Interviewer: The target is a DUF5675 family protein from Hymenobacter.

Target sequence: MKTATLVVTRKWLSKKCTVGQLTLNGILFCYTLEDVVRKSGEAKVHSATAIPAGTYPVILNISNRFKKLMPLVQNVPGFAGVRIHPGNTAADTQGCLLVGLSKMQTNDKIYNSQAAYEQLMAKLVEFDRITLTIQ

Starting nanobody, numbered sequentially: QVQLVETGGGLVQPGGSLRLSCTASGFTESSIVMTWYRQAPGKQRELVAVINLRKGSTNYTDSVRGRFTISRDNTKNMVYLQMNSLKPEDTAVYYCNVLLSSSWGQGTQVTVSS

Predicted starting complex, target first:
Amino acid sequence: MKTATLVVTRKWLSKKCTVGQLTLNGILFCYTLEDVVRKSGEAKVHSATAIPAGTYPVILNISNRFKKLMPLVQNVPGFAGVRIHPGNTAADTQGCLLVGLSKMQTNDKIYNSQAAYEQLMAKLVEFDRITLTIQ
Amino acid sequence: QVQLVETGGGLVQPGGSLRLSCTASGFTESSIVMTWYRQAPGKQRELVAVINLRKGSTNYTDSVRGRFTISRDNTKNMVYLQMNSLKPEDTAVYYCNVLLSSSWGQGTQVTVSS
């Protein structure tokens, strides 16, 4: 059984979004962008809140909404339909995890998101099991 | 470069069946996910079925689940889409591809009409 262990380390947290780095099986792969991380006791803002830190199973299935094969992050408390997908800014995410090959110096945008996503998908289809740890 | 040839389309009555065939060349063993898409007039191309050629696992969009079956013949480098219980809304040009490829074949027309 071949496992892909994705680890997102959140590094640049702001009031606008959260930028981090993604490793695949310990090797740096790309940058990430999520919505704002809210502290314990802080109210969730719908479509603008990063998912809780933790470890989640990930499957690849067809998104009925987007009509393409996409990673689905499972078992996220308080969130449904959390996916890893292309996008550049917090406005694109709605609780999902975005990926990119580079980031803006101000840490509010990522770039080359489609290329990063395609490179990630090309690797993920090789594995029998996928997990995502957000820390 | 991946080259793709789709065959097996045609005119069929509602409730009928068709089997589409895909030959693909120029891919490597690392190109392990084959797909079927369809495009109806005036609509975006949509993914309907996938097969992982290494693992044999499959996935379908909800509108075709239980009616369509994607499969492969390893001896002939062929991928198939068996379409049963066809409905008028299945009318489209059907394309096969490798996941994430930007190269497309000509497709094969499926028309479901009485």

Designer: All structures and outcomes here are computed predictions, unchecked by experiment.

Interviewer: If the binder carried N52Y and L100E, would it bind more strongly?

Designer: No, predicted binding weakens. Originally, N52 in the binder's CDR2 loop hydrogen-bonds to the backbone of target V125, and L100 in CDR3 rests against target E118. The variant has no reliable pose. A glutamate near E118 could be repelled, but either change might be responsible.

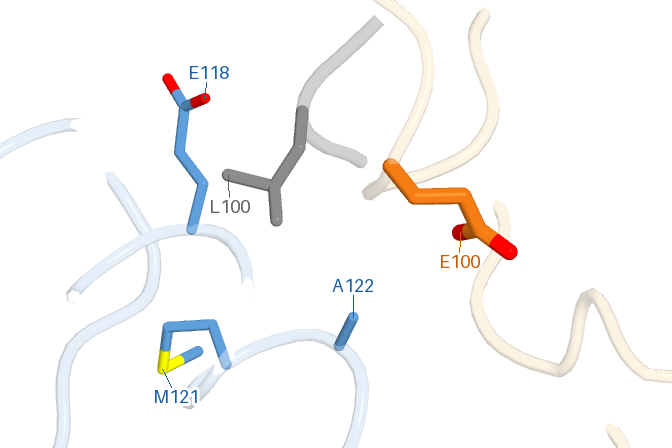
L100E near target E118, M121 and A122, with the old side chain gray, the new one orange and target residues blue. Each close-up shows one of several predicted models, with close polar atoms joined by dashes; the text goes by what most predictions agree on, which may be fewer bonds.

Interviewer: What would you expect from N52H with S57T?

Designer: Expect roughly unchanged binding. Histidine keeps asparagine's hydrogen bond to the backbone of target V125, and binder position 57, also in CDR2, makes no lasting contact as serine or threonine. The starting design remains the current lead.

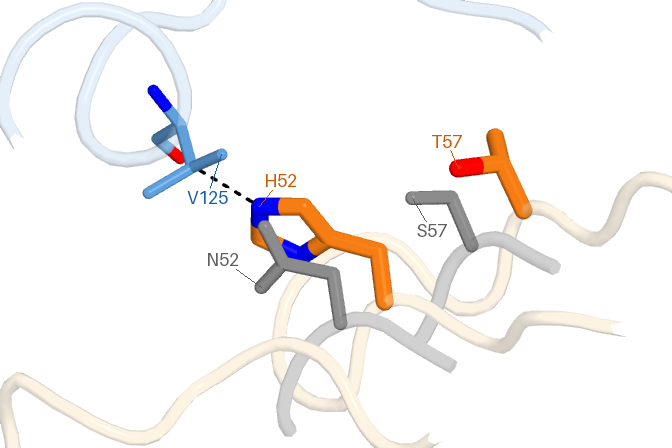
N52H and S57T, with target V125.

Interviewer: Does K55T undermine what the current lead does well?

Designer: No, it keeps pace in the predictions. This CDR2 lysine hydrogen-bonds to the backbone of target F127, whereas threonine only grazes target D128. Binder I32 gains contact with target E126, while binder L47 loses its backbone hydrogen bond to target K67. With no net gain, the change is dropped.

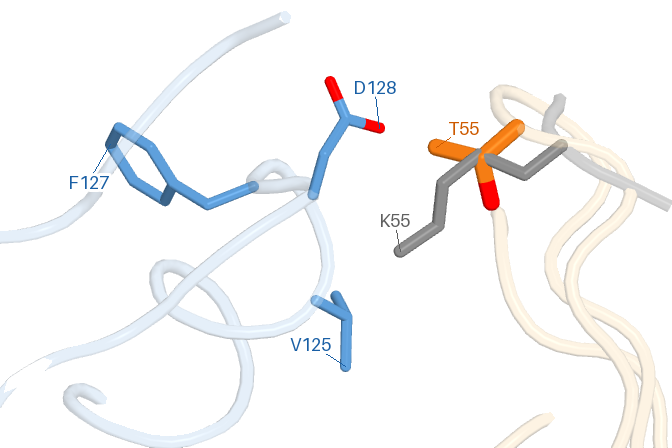
K55T, with target V125, F127 and D128.

Interviewer: Estimate whether N59H with L99F improves, impairs or maintains binding.

Designer: It likely maintains it. In CDR3, leucine 99 touches target L69, and phenylalanine also reaches M121 and V125. In CDR2, histidine 59 lies against target I62 and L69, but gives up asparagine's contact with N61 and hydrogen bond to the I62 backbone. A gain may be cancelling a loss. Neither change is kept.

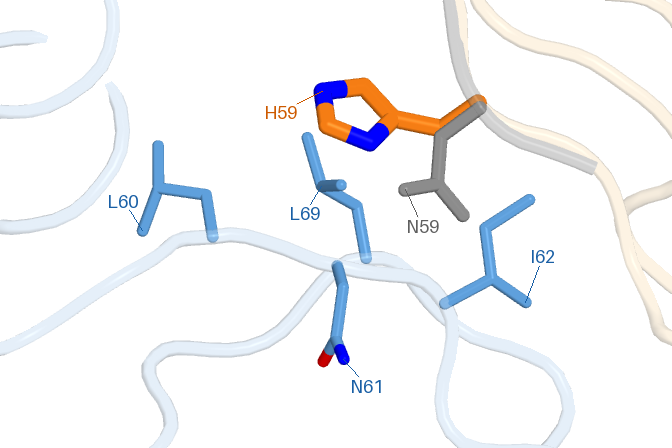
N59H, with target L60, N61, I62 and L69.

Interviewer: Would V50I together with L99R strengthen binding?

Designer: No, it is predicted to weaken sharply, and no dependable pose emerges. In the current lead, CDR2's V50 brushes target L69 and L99 sits against it. Arginine would bring a charge to that greasy surface, a plausible cost, though the bulkier isoleucine may contribute.

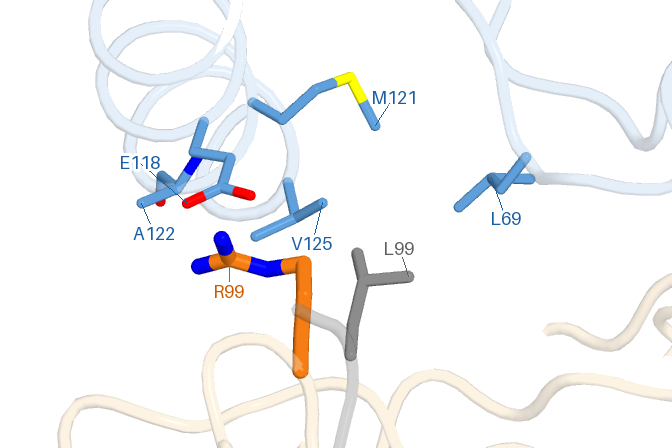
L99R laid onto the earlier design's pose, with target L69, E118, M121, A122 and V125.

Interviewer: What would you expect from L99Y alone?

Designer: Expect much stronger binding. Tyrosine keeps leucine's contact with target L69 and extends to M121 and V125 on a target helix, so its broad ring probably covers this hydrophobic patch better. Binder V50 and K55 gain contacts with target I62 and D128, respectively, although hydrogen bonds from binder L47 to target K67 and binder T61 to target N64 disappear. This becomes the current lead.

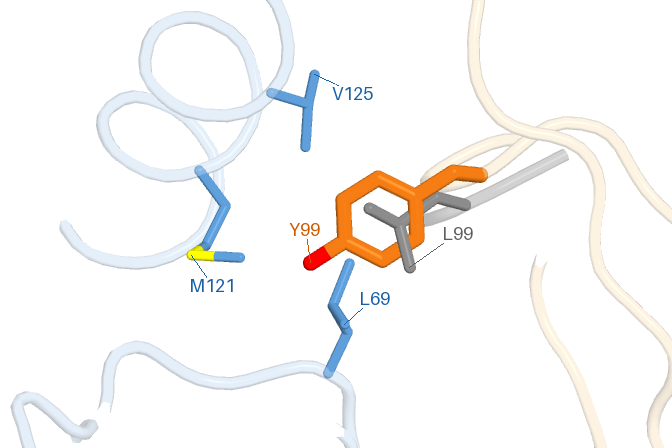
L99Y, with target L69, M121 and V125.

Interviewer: Do S30P and S31I undermine that?

Designer: No, predicted binding holds level. These CDR1 positions have no persistent target contact before or after, which probably explains their tolerance. Elsewhere, binder R54 comes near the similarly charged target K2. The serines stay.

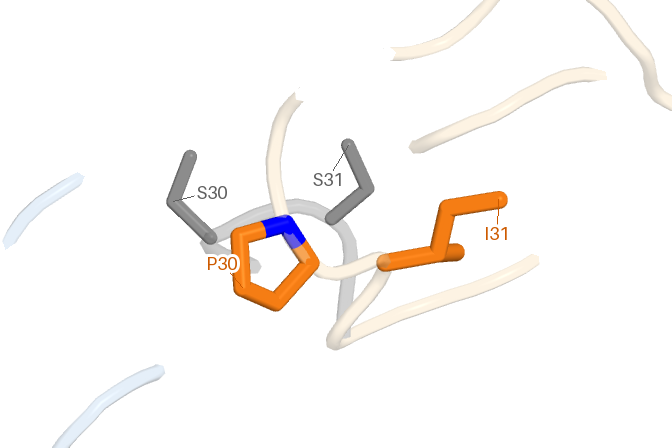
S30P and S31I, with the old binder laid onto the new pose and no target residue close enough to draw.

Interviewer: Does N52W with S57T improve, impair or maintain binding?

Designer: It likely improves it. Tryptophan preserves the hydrogen bond to the backbone of target V125 and adds packing against L60 and L69. Binder T57 still makes no stable contact, so I suspect the large ring, though it is never tried alone. Binder L47 regains its bond to target K67, and binder K55 swaps its bond to target F127 for a salt bridge with D128. Binder V50 and N59 lose packing against target I62. Both changes join the current lead.

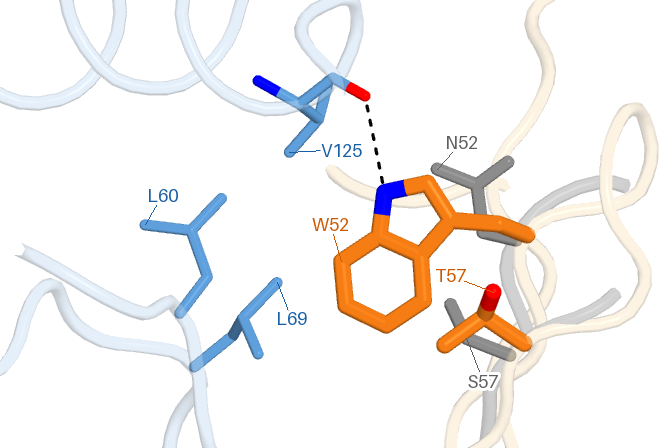
N52W and S57T, with target L60, L69 and V125.

Interviewer: If the binder carried L100N, would binding get stronger?

Designer: No, the prediction is weaker binding. Leucine 100 now leans on target A122, and asparagine loses that contact. A polar amide seems a poor partner for alanine's methyl group. Binder V50 regains contact with target I62, but apparently cannot compensate.

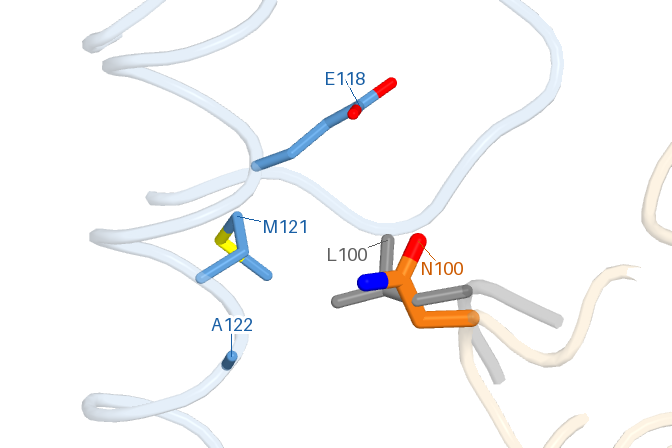
L100N, with target E118, M121 and A122.

Interviewer: What would you expect from N59Y?

Designer: Expect far weaker binding. Asparagine 59 sits against target N61 and hydrogen-bonds to the backbone of I62, while the tyrosine variant yields no trustworthy pose. The ring may be too large for this spot beside a target strand, since the smaller histidine is accommodated, albeit in a different background.

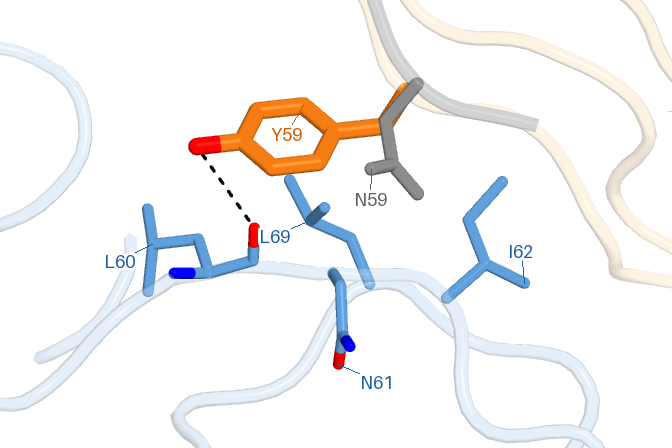
N59Y, with target L60, N61, I62 and L69.

Interviewer: Does R54K undermine the current lead?

Designer: No, it is predicted to keep pace. This CDR2 arginine hydrogen-bonds to the backbone of target E126 and forms a salt bridge with D128. Lysine holds neither, so the contacts don't explain the level result. Arginine stays.

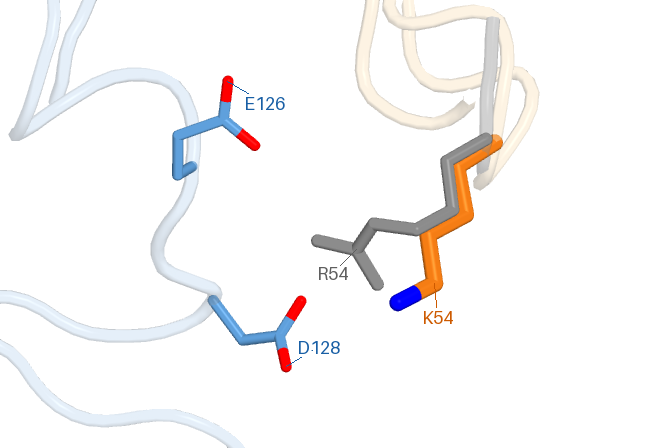
R54K, with target E126 and D128.

Interviewer: What's your estimate for L100P?

Designer: It likely maintains binding. Proline touches target A122 as leucine does, which suggests that a compact nonpolar side chain suffices. Binder V50 gains contact with target I62, and binder K55 loses its salt bridge to target D128. The current lead is unchanged.

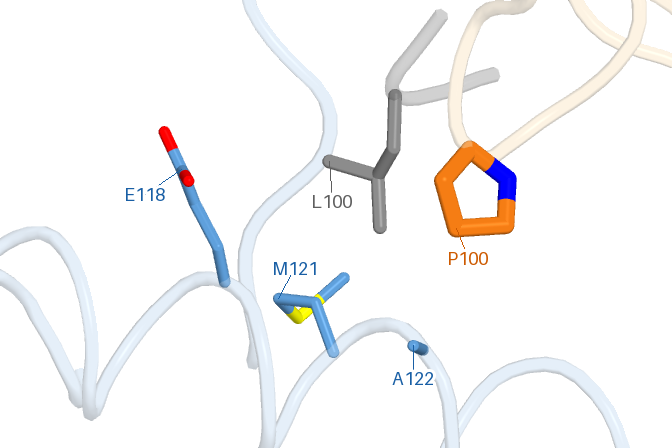
L100P, with target E118, M121 and A122.

Interviewer: Would Y99M make binding stronger?

Designer: No, predicted binding falls steeply. Methionine still meets target L69 and V125 but loses M121, and new contacts from binder I32 to target V125 and E126 don't rescue it. Being hydrophobic seems insufficient here: like leucine, methionine covers less of the patch than tyrosine.

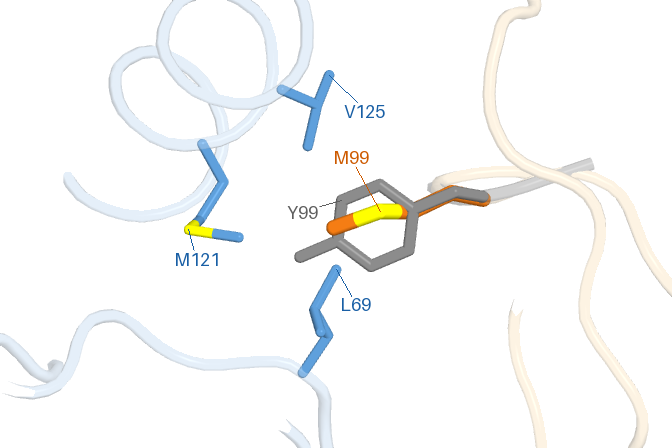
Y99M, with target L69, M121 and V125.

Interviewer: What would you expect from V50D with N59R?

Designer: Expect much weaker binding, with no credible pose. Binder V50 lightly touches target I62 and L69, where aspartate could bury a charge. Arginine at 59 could disrupt asparagine's fit against target N61 and the I62 backbone. Their effects can't be separated.

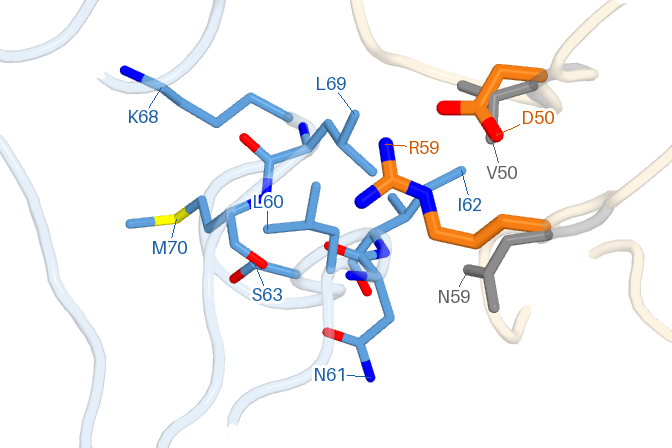
V50D and N59R laid onto the earlier design's pose, with target L60, N61, I62, S63, K68, L69 and M70.

Interviewer: Do N59I and Y99D undermine the current lead?

Designer: Yes, severely, in the predictions, and no convincing pose remains. Isoleucine's side chain cannot offer asparagine's hydrogen bond to target I62, and aspartate replaces the ring covering target L69, M121 and V125 with a small charged group. Either could be costly.

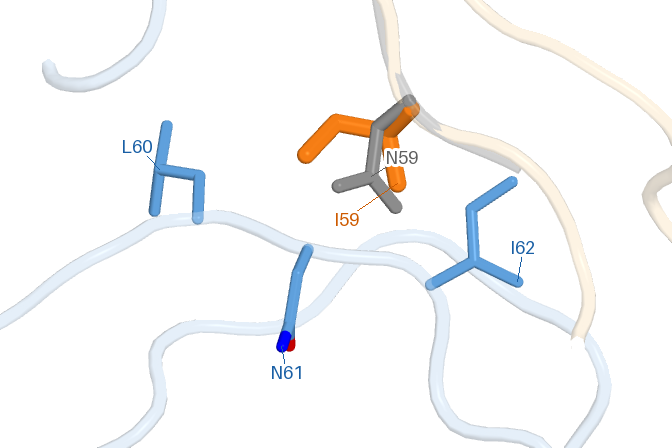
N59I laid onto the earlier design's pose, with target L60, N61 and I62.

Interviewer: Which design comes out best overall?

Designer: The one carrying N52W, S57T and L99Y. It has a confidently modelled interface and is predicted to bind far better than the start.

Final sequence: QVQLVETGGGLVQPGGSLRLSCTASGFTESSIVMTWYRQAPGKQRELVAVIWLRKGTTNYTDSVRGRFTISRDNTKNMVYLQMNSLKPEDTAVYYCNVYLSSSWGQGTQVTVSS

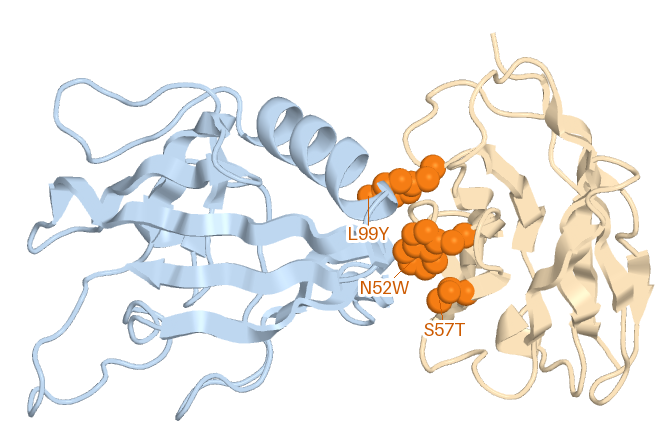
The final complex, with the target pale blue, the binder pale orange and side chains that differ from the start as orange spheres.

Interviewer: What does this target want from a binder?

Designer: The predictions favor aromatic coverage of the hydrophobic surface formed by target L60, L69, M121 and V125. Tyrosine at binder position 99 has the clearest support, followed by tryptophan at 52, which also hydrogen-bonds to the target backbone. They favor asparagine at 59, bonded to target I62, and a nonpolar residue at 100, against target A122.

Around that core, binder V33 meets target V125. In the binder's framework, L47 lies against target I62, K68 and L69, E46 touches target K67, and T61 and D62 hydrogen-bond to target N64, though these binder positions are never varied. Binder R54 and K55 pair with target D128, but each appears replaceable.

The predictions argue against methionine or a return to leucine at 99, tyrosine at 59 and asparagine at 100. Charges at 50, 59, 99 or 100 also look risky, although each is seen only alongside another change.